Biochemist: The target is a DUF7662 domain-containing protein from Actinomycetes, possibly just one domain of it. What is the site like?

Structural biologist: It is mainly a surface of strands with an adjoining loop, mixing small nonpolar side chains with charged ones. Every structure and change in binding we discuss is a computational prediction rather than an observation.

Biochemist: The target sequence is: MGKYDGLRDYLAGLPAHVTAEALSFEAVEKLVGELPPSARRPSNFWANNSHTQAIAWRDAGWHVDSVRLDAGRVVFVRGTRGGTQAARKAAKAAAARAEVIGGDGTGG

The starting design, a 66-residue minibinder, is: SLRAQLIRVSAKIDAIFDFLEWLRVNPGGEGLSSGDAEAYMRIERRALNRLRRAMRREARIRRAMQ

Structure prediction before any mutation:
């Protein structure tokens, strides 16, 4: 029902070791439908605020790191406001658990 | 010149975006080991850091062109 639910679900479904996701605006539109004009010009659309679109990526555990309006591209990263290190630690822990199941390895 | 520098850094930024998209579609094989996941994250982090530096440089160049 929410316009941006497709983006939230896409980001939430990415594997834990993927902590940065570069998307074109066209790729975003495939997930959520037509972006408004404010997404394509200088505005707060891509800011990590409390508006509907930002709630979608923030609820997935991601935030906007970079946007290139002229090129129509955006990078999302895991974490809230600089929590990329926490996401990296969580992904490392998940991978280490998988290694215990799948074979022998030294962590780190 | 500043214009030549801007063209070069913009192309670098676009290439880094392309690499990050490529990295996502090439995450490794099924049954990803912790070593493969750690390697992926290290490569991803390096690319993201390069992107951030290049974007800061681009901004600096654009400001100098004013």
């Amino acid at each position: 029902m929410g316009k941006y639910d497709g983006l939230r679900d896409y980001l939430a479904g990415l594997p834990a070791h993927v902590t940065a996701e570069a998307l074109s605006f066209e790729a975003v539109e495939k997930l959520v439908g037509e972006l408004p004009p404010s997404a394509r010009r200088p505005s707060n659309f891509w800011a990590n605020n409390s508006h509907t679109q930002a709630i979608a990526w923030r609820d997935a555990g991601w935030h906007v790191d970079s946007v290139r309006l002229d090129a129509g591209r955006v990078v999302f990263v895991r974490g809230t406001r600089g929590g990329t290190q926490a996401a990296r630690k969580a992904a490392k822990a998940a991978a280490a658990r998988a290694e215990v199941i799948g074979g022998d390895g030294t962590g780190g | 010149s500043l214009r030549a520098q801007l063209i070069r850094v913009s192309a670098k930024i676009d290439a880094i975006f392309d690499f990050l998209e490529w990295l996502r579609v090439n995450p490794g094989g099924e049954g990803l080991s912790s070593g493969d996941a750690e390697a992926y994250m290290r490569i991803e982090r390096r690319a993201l850091n390069r992107l951030r530096r290049a974007m800061r440089r681009e901004a600096r160049i654009r400001r100098a062109m004013q």

Each round starts from the current lead, the best design so far. What does the replacement E44F do?

Structural biologist: Computed binding goes down sharply. E44, in the binder's second helix, hydrogen-bonds to target T19 and to the backbone of T19 and A20. Phenylalanine cannot make those bonds and rests against target V18 instead. The binder shifts, and its Y40 loses contact with that valine.

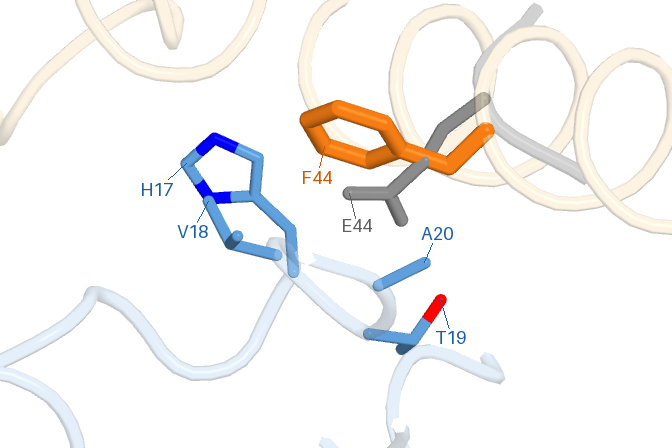
E44F near target H17, V18, T19 and A20, with the old side chain gray, the new one orange and target residues blue. Dashes in these pictures mark polar contacts in a single prediction; only those that persist from model to model count as bonds in the text.

Biochemist: What about I13S with L32V?

Structural biologist: The pair sends computed binding far down. I13, in the binder's first helix, lies against target R68, and L32, in its loop, against target H17. The variant cannot be placed reliably. Smaller side chains may give up useful nonpolar contact, but neither replacement can be singled out.

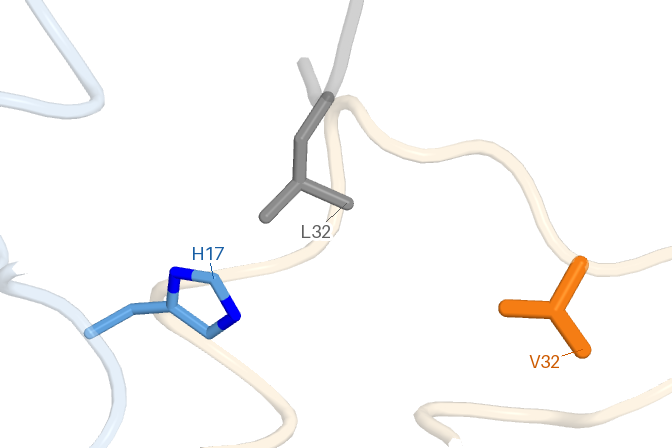
L32V beside target H17, with the variant overlaid on the earlier pose.

Biochemist: And E30K together with E38D?

Structural biologist: Computed binding goes up, and this becomes the current lead. Neither binder position, 30 in the loop or 38 in the second helix, touches the target consistently before or after. Binder R24 gains contact with target V18, but the contacts offer no clear explanation.

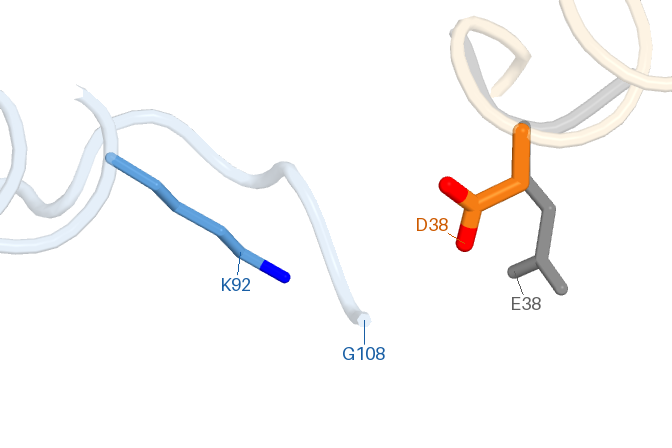
E38D, shown with target K92 and G108.

Biochemist: On that background, how do F17N and R24S fare?

Structural biologist: They take computed binding down a long way. In the first helix, F17 nestles against target R68, R73, V74 and V75. Binder R24 hydrogen-bonds to target Y10, touches V18 and forms a salt bridge with target E21. No dependable arrangement emerges for the variant, whose short polar side chains probably replace neither the ring's surface nor the arginine's reach.

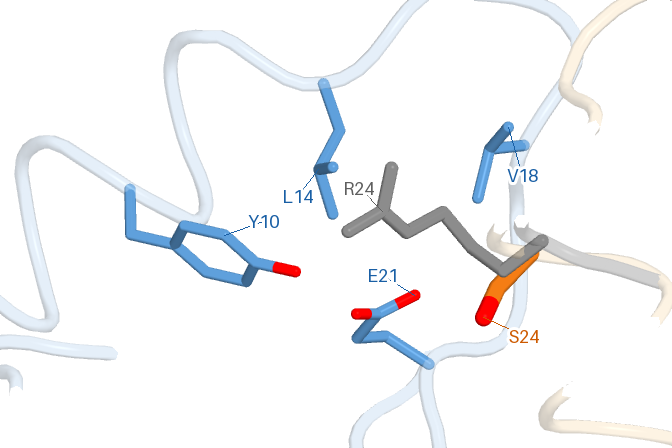
R24S overlaid on the earlier pose, with target Y10, L14, V18 and E21.

Biochemist: What happens with F17P and E58D?

Structural biologist: Computed binding goes down steeply, leaving the binder's placement uncertain. Proline removes the ring and tends to disrupt helices. In the second helix, aspartate shortens the side chain that forms a salt bridge with target R68. Either could contribute.

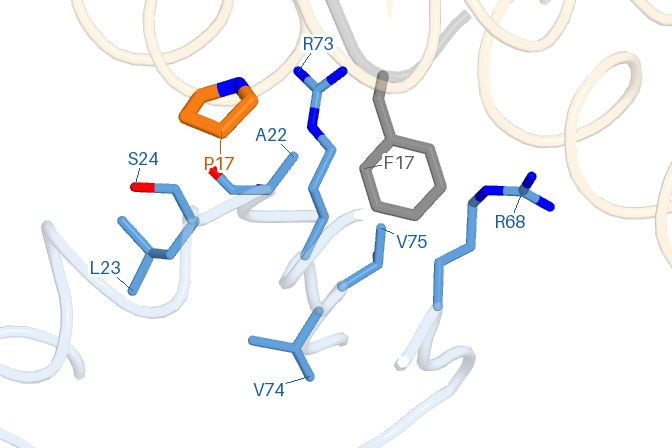
F17P overlaid on the earlier pose, near target R68, R73, V74 and V75.

Biochemist: And F17Q with E21D?

Structural biologist: Again computed binding goes far down. Binder E21, in the first helix, touches target A22 and pairs with target R73. Aspartate may fall short of them, and glutamine lacks F17's broad nonpolar face, though there is no trustworthy structure to confirm either idea.

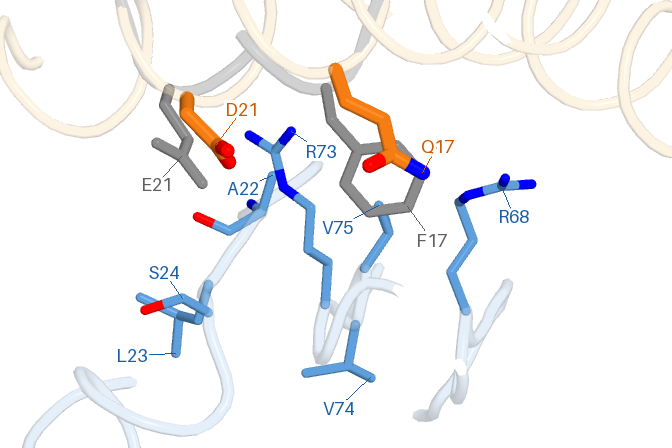
F17Q and E21D overlaid on the earlier pose, near target A22, R68, R73 and V75.

Biochemist: What comes of Q5R plus E44Q?

Structural biologist: Computed binding goes down. Position 5, in the first helix, has no lasting target contact either way. Binder Q44 keeps the hydrogen bonds to target T19 and A20 and now leans on V18. A neutral amide may accept those bonds more weakly than a carboxylate, but Q5R could also matter.

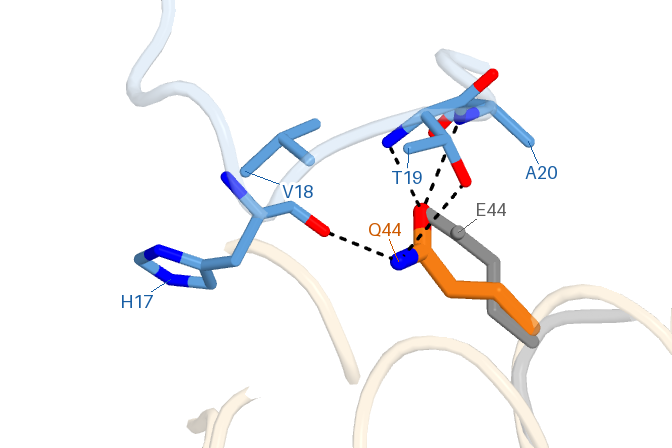
E44Q with target V18, T19 and A20, the old binder overlaid on the new pose.

Biochemist: How does L20F do alone?

Structural biologist: It brings computed binding down. L20, in the first helix, only grazes target A22 and V75, whereas phenylalanine sits against target A20 and A22, and binder E44 gains contact with target V18. Added contact does not explain a loss; perhaps the ring fits awkwardly.

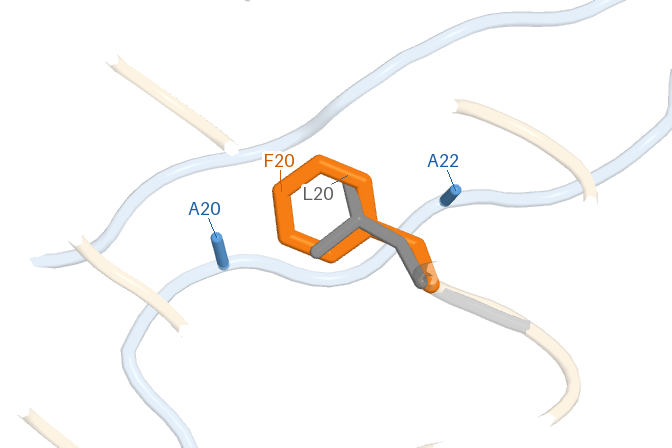
L20F with target A20 and A22, the old binder overlaid on the new pose.

Biochemist: What about F17E and R62W?

Structural biologist: Computed binding goes down heavily, with no reliable fit to the target. Glutamate puts a charge where the ring meets target valines. Tryptophan, in the second helix, removes R62's salt bridge to target D70 and its like-charge approach to target R68. Losing F17 is common to several large drops, which implicates the ring, although none of these rounds isolates it.

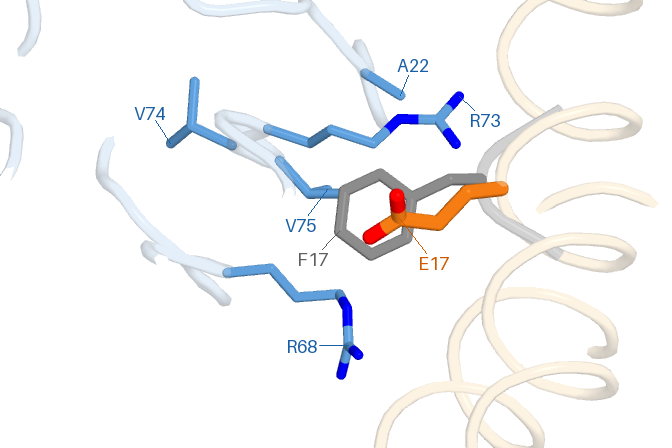
F17E overlaid on the earlier pose, with target A22, R68, R73, V74 and V75.

Biochemist: And I13D by itself?

Structural biologist: That drives computed binding far down. Aspartate might seem a natural partner for target R68, yet the variant has no convincing placement. I infer that isoleucine suits the nonpolar stretch of that arginine's side chain, which also fits the round containing I13S.

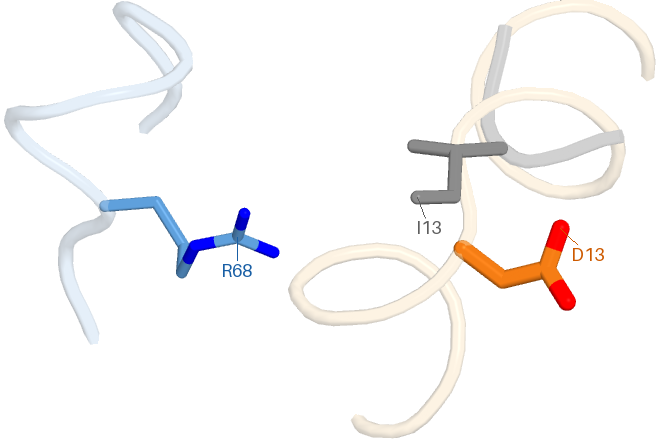
I13D beside target R68.

Biochemist: What does S10D do?

Structural biologist: Computed binding stays about level. S10, in the first helix, just brushes target R68. Aspartate forms a salt bridge with it, and binder R62 is no longer close to that arginine. The cost of shedding water may offset the new pairing. The replacement is not kept.

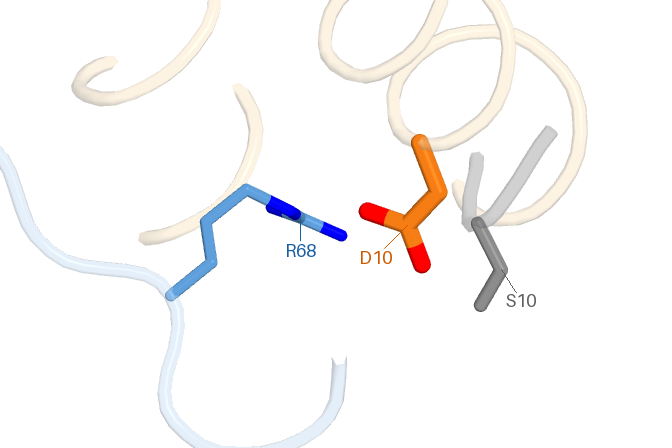
S10D beside target R68.

Biochemist: How about Y40M with M41S?

Structural biologist: Together they pull computed binding down sharply. Both original residues, in the second helix, press against target H17, and Y40 also meets target V18. Their replacements only skim H17, and binder R24 loses its hydrogen bond to target Y10. This target loop seems to favor bulky cover.

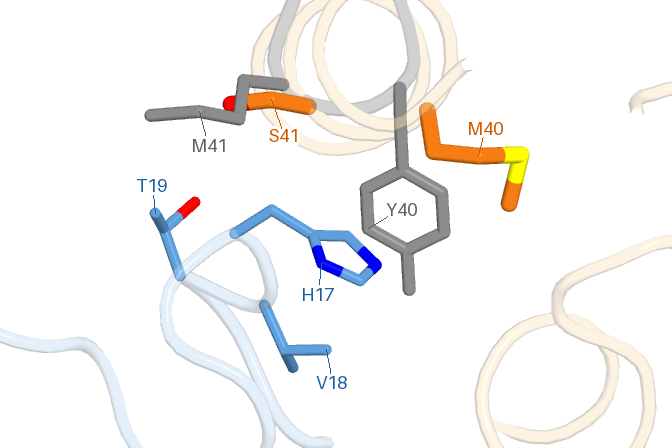
Y40M and M41S with target H17, V18 and T19.

Biochemist: What follows from R52F?

Structural biologist: There is little change in computed binding, so the current lead stands. R52, in the second helix, forms a salt bridge with target D65, while phenylalanine finds no regular partner. Binder D14 also loses its bridge to target R68. New contacts from binder M41, E44 and L48 to target T19, V18 and A20, respectively, may compensate.

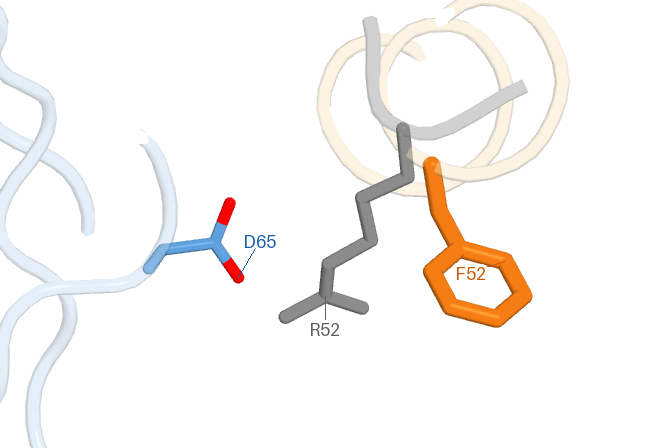
R52F beside target D65.

Biochemist: And R62S?

Structural biologist: Computed binding holds roughly steady, and R62 stays. Serine makes no persistent target contact, so attraction to target D70 and repulsion from target R68 disappear together, perhaps cancelling. Binder D14 again loses its bridge to R68.

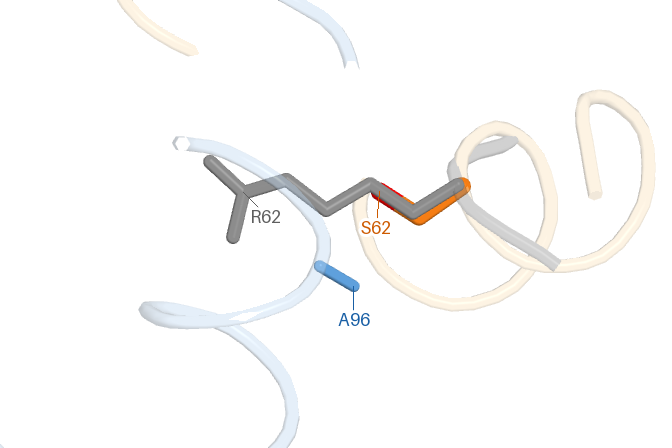
R62S with target A96, the old binder overlaid on the new pose.

Biochemist: What about E21R with E58Y?

Structural biologist: Computed binding goes up, and both enter the current lead. Binder R21 still touches target A22 but gives up the salt bridge to R73. Binder Y58 trades the bridge to target R68 for a glancing contact with D70. Meanwhile binder D14 gains a bridge to target R73, and F17 leaves target R68, V74 and V75 for A22 and L23. That rearrangement may be the benefit, but neither replacement earns the credit alone.

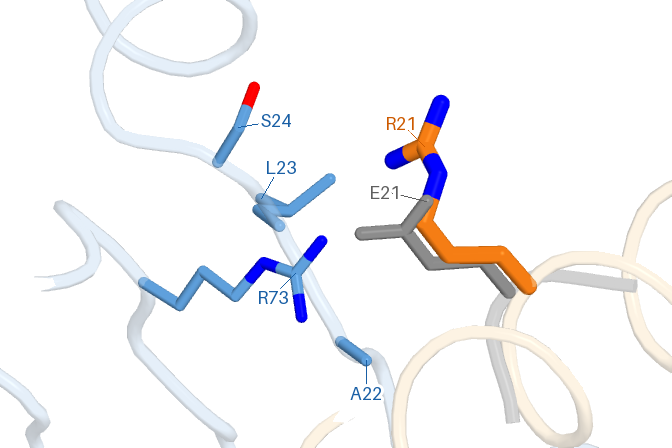
Binder E21R with target A22, L23, S24 and R73.

Biochemist: From there, what does D14N do?

Structural biologist: Computed binding goes down a great deal. D14, in the first helix, now pairs with target R68 and R73, and the asparagine variant cannot be positioned with confidence. The side chains are similar in size, so the lost charge is the likely cause. Since earlier rounds tolerate losing the R68 bridge, the R73 pairing may matter especially here.

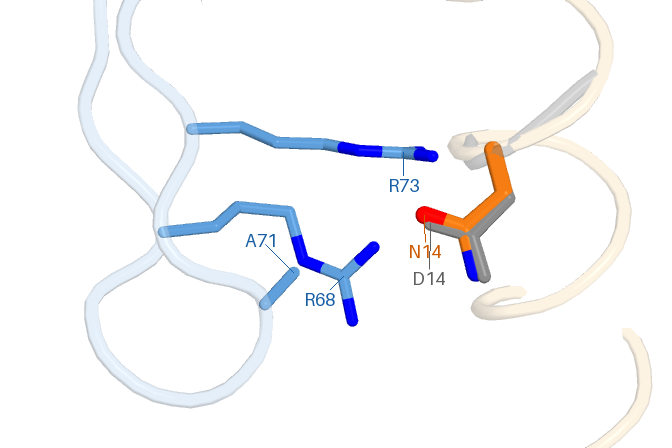
D14N overlaid on the earlier pose, with target R68, A71 and R73.

Biochemist: And P27F?

Structural biologist: With that, computed binding goes up, and the replacement is kept. P27, at the end of the first helix, has no stable target contact, whereas F27 makes a backbone hydrogen bond to target H17. Removing proline may free the backbone, so the ring itself need not be responsible. The gain comes despite binder R52 approaching the like-charged target R81.

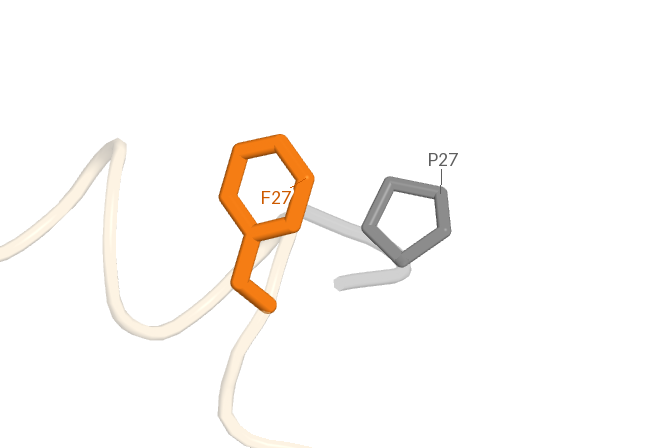
P27F, with the old binder overlaid on the new pose.

Biochemist: Which design is best overall?

Structural biologist: The one carrying E21R, P27F, E30K, E38D and E58Y. Its computed binding is far above the start, and its interface is predicted with confidence. Here binder K30 rests against target P15, and Y58 hydrogen-bonds to target D70.

Its sequence is: SLRAQLIRVSAKIDAIFDFLRWLRVNFGGKGLSSGDADAYMRIERRALNRLRRAMRRYARIRRAMQ

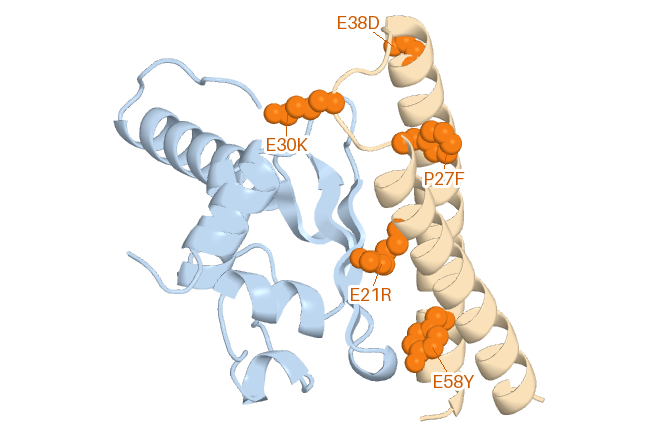
The whole final complex, with the target pale blue, the binder pale orange and side chains that differ from the start as orange spheres.

Biochemist: So what does this target want from a binder?

Structural biologist: Along the binder's first helix, the predictions favor nonpolar I13 against target R68 and negatively charged D14 pairing with target R68 and R73. Paired replacements also suggest keeping aromatic F17 near target A22 and R73, and possibly the long, positive R24 reaching target Y10 and E21.

Around the target's loop, they favor binder E44 accepting hydrogen bonds from target T19 and A20, bulky binder residues such as Y40 and M41 over target H17, and a backbone at binder position 27 that can bond to that histidine. Binder R21 with Y58, and K30 with D38, are favored as pairs, while positions 10, 52 and 62 tolerate the single replacements tried.

On the binder, the predictions argue against phenylalanine at 20 or 44, aspartate at 13, neutralizing 14, and shrinking the side chains around target H17. An extra salt bridge alone does not assure better computed binding.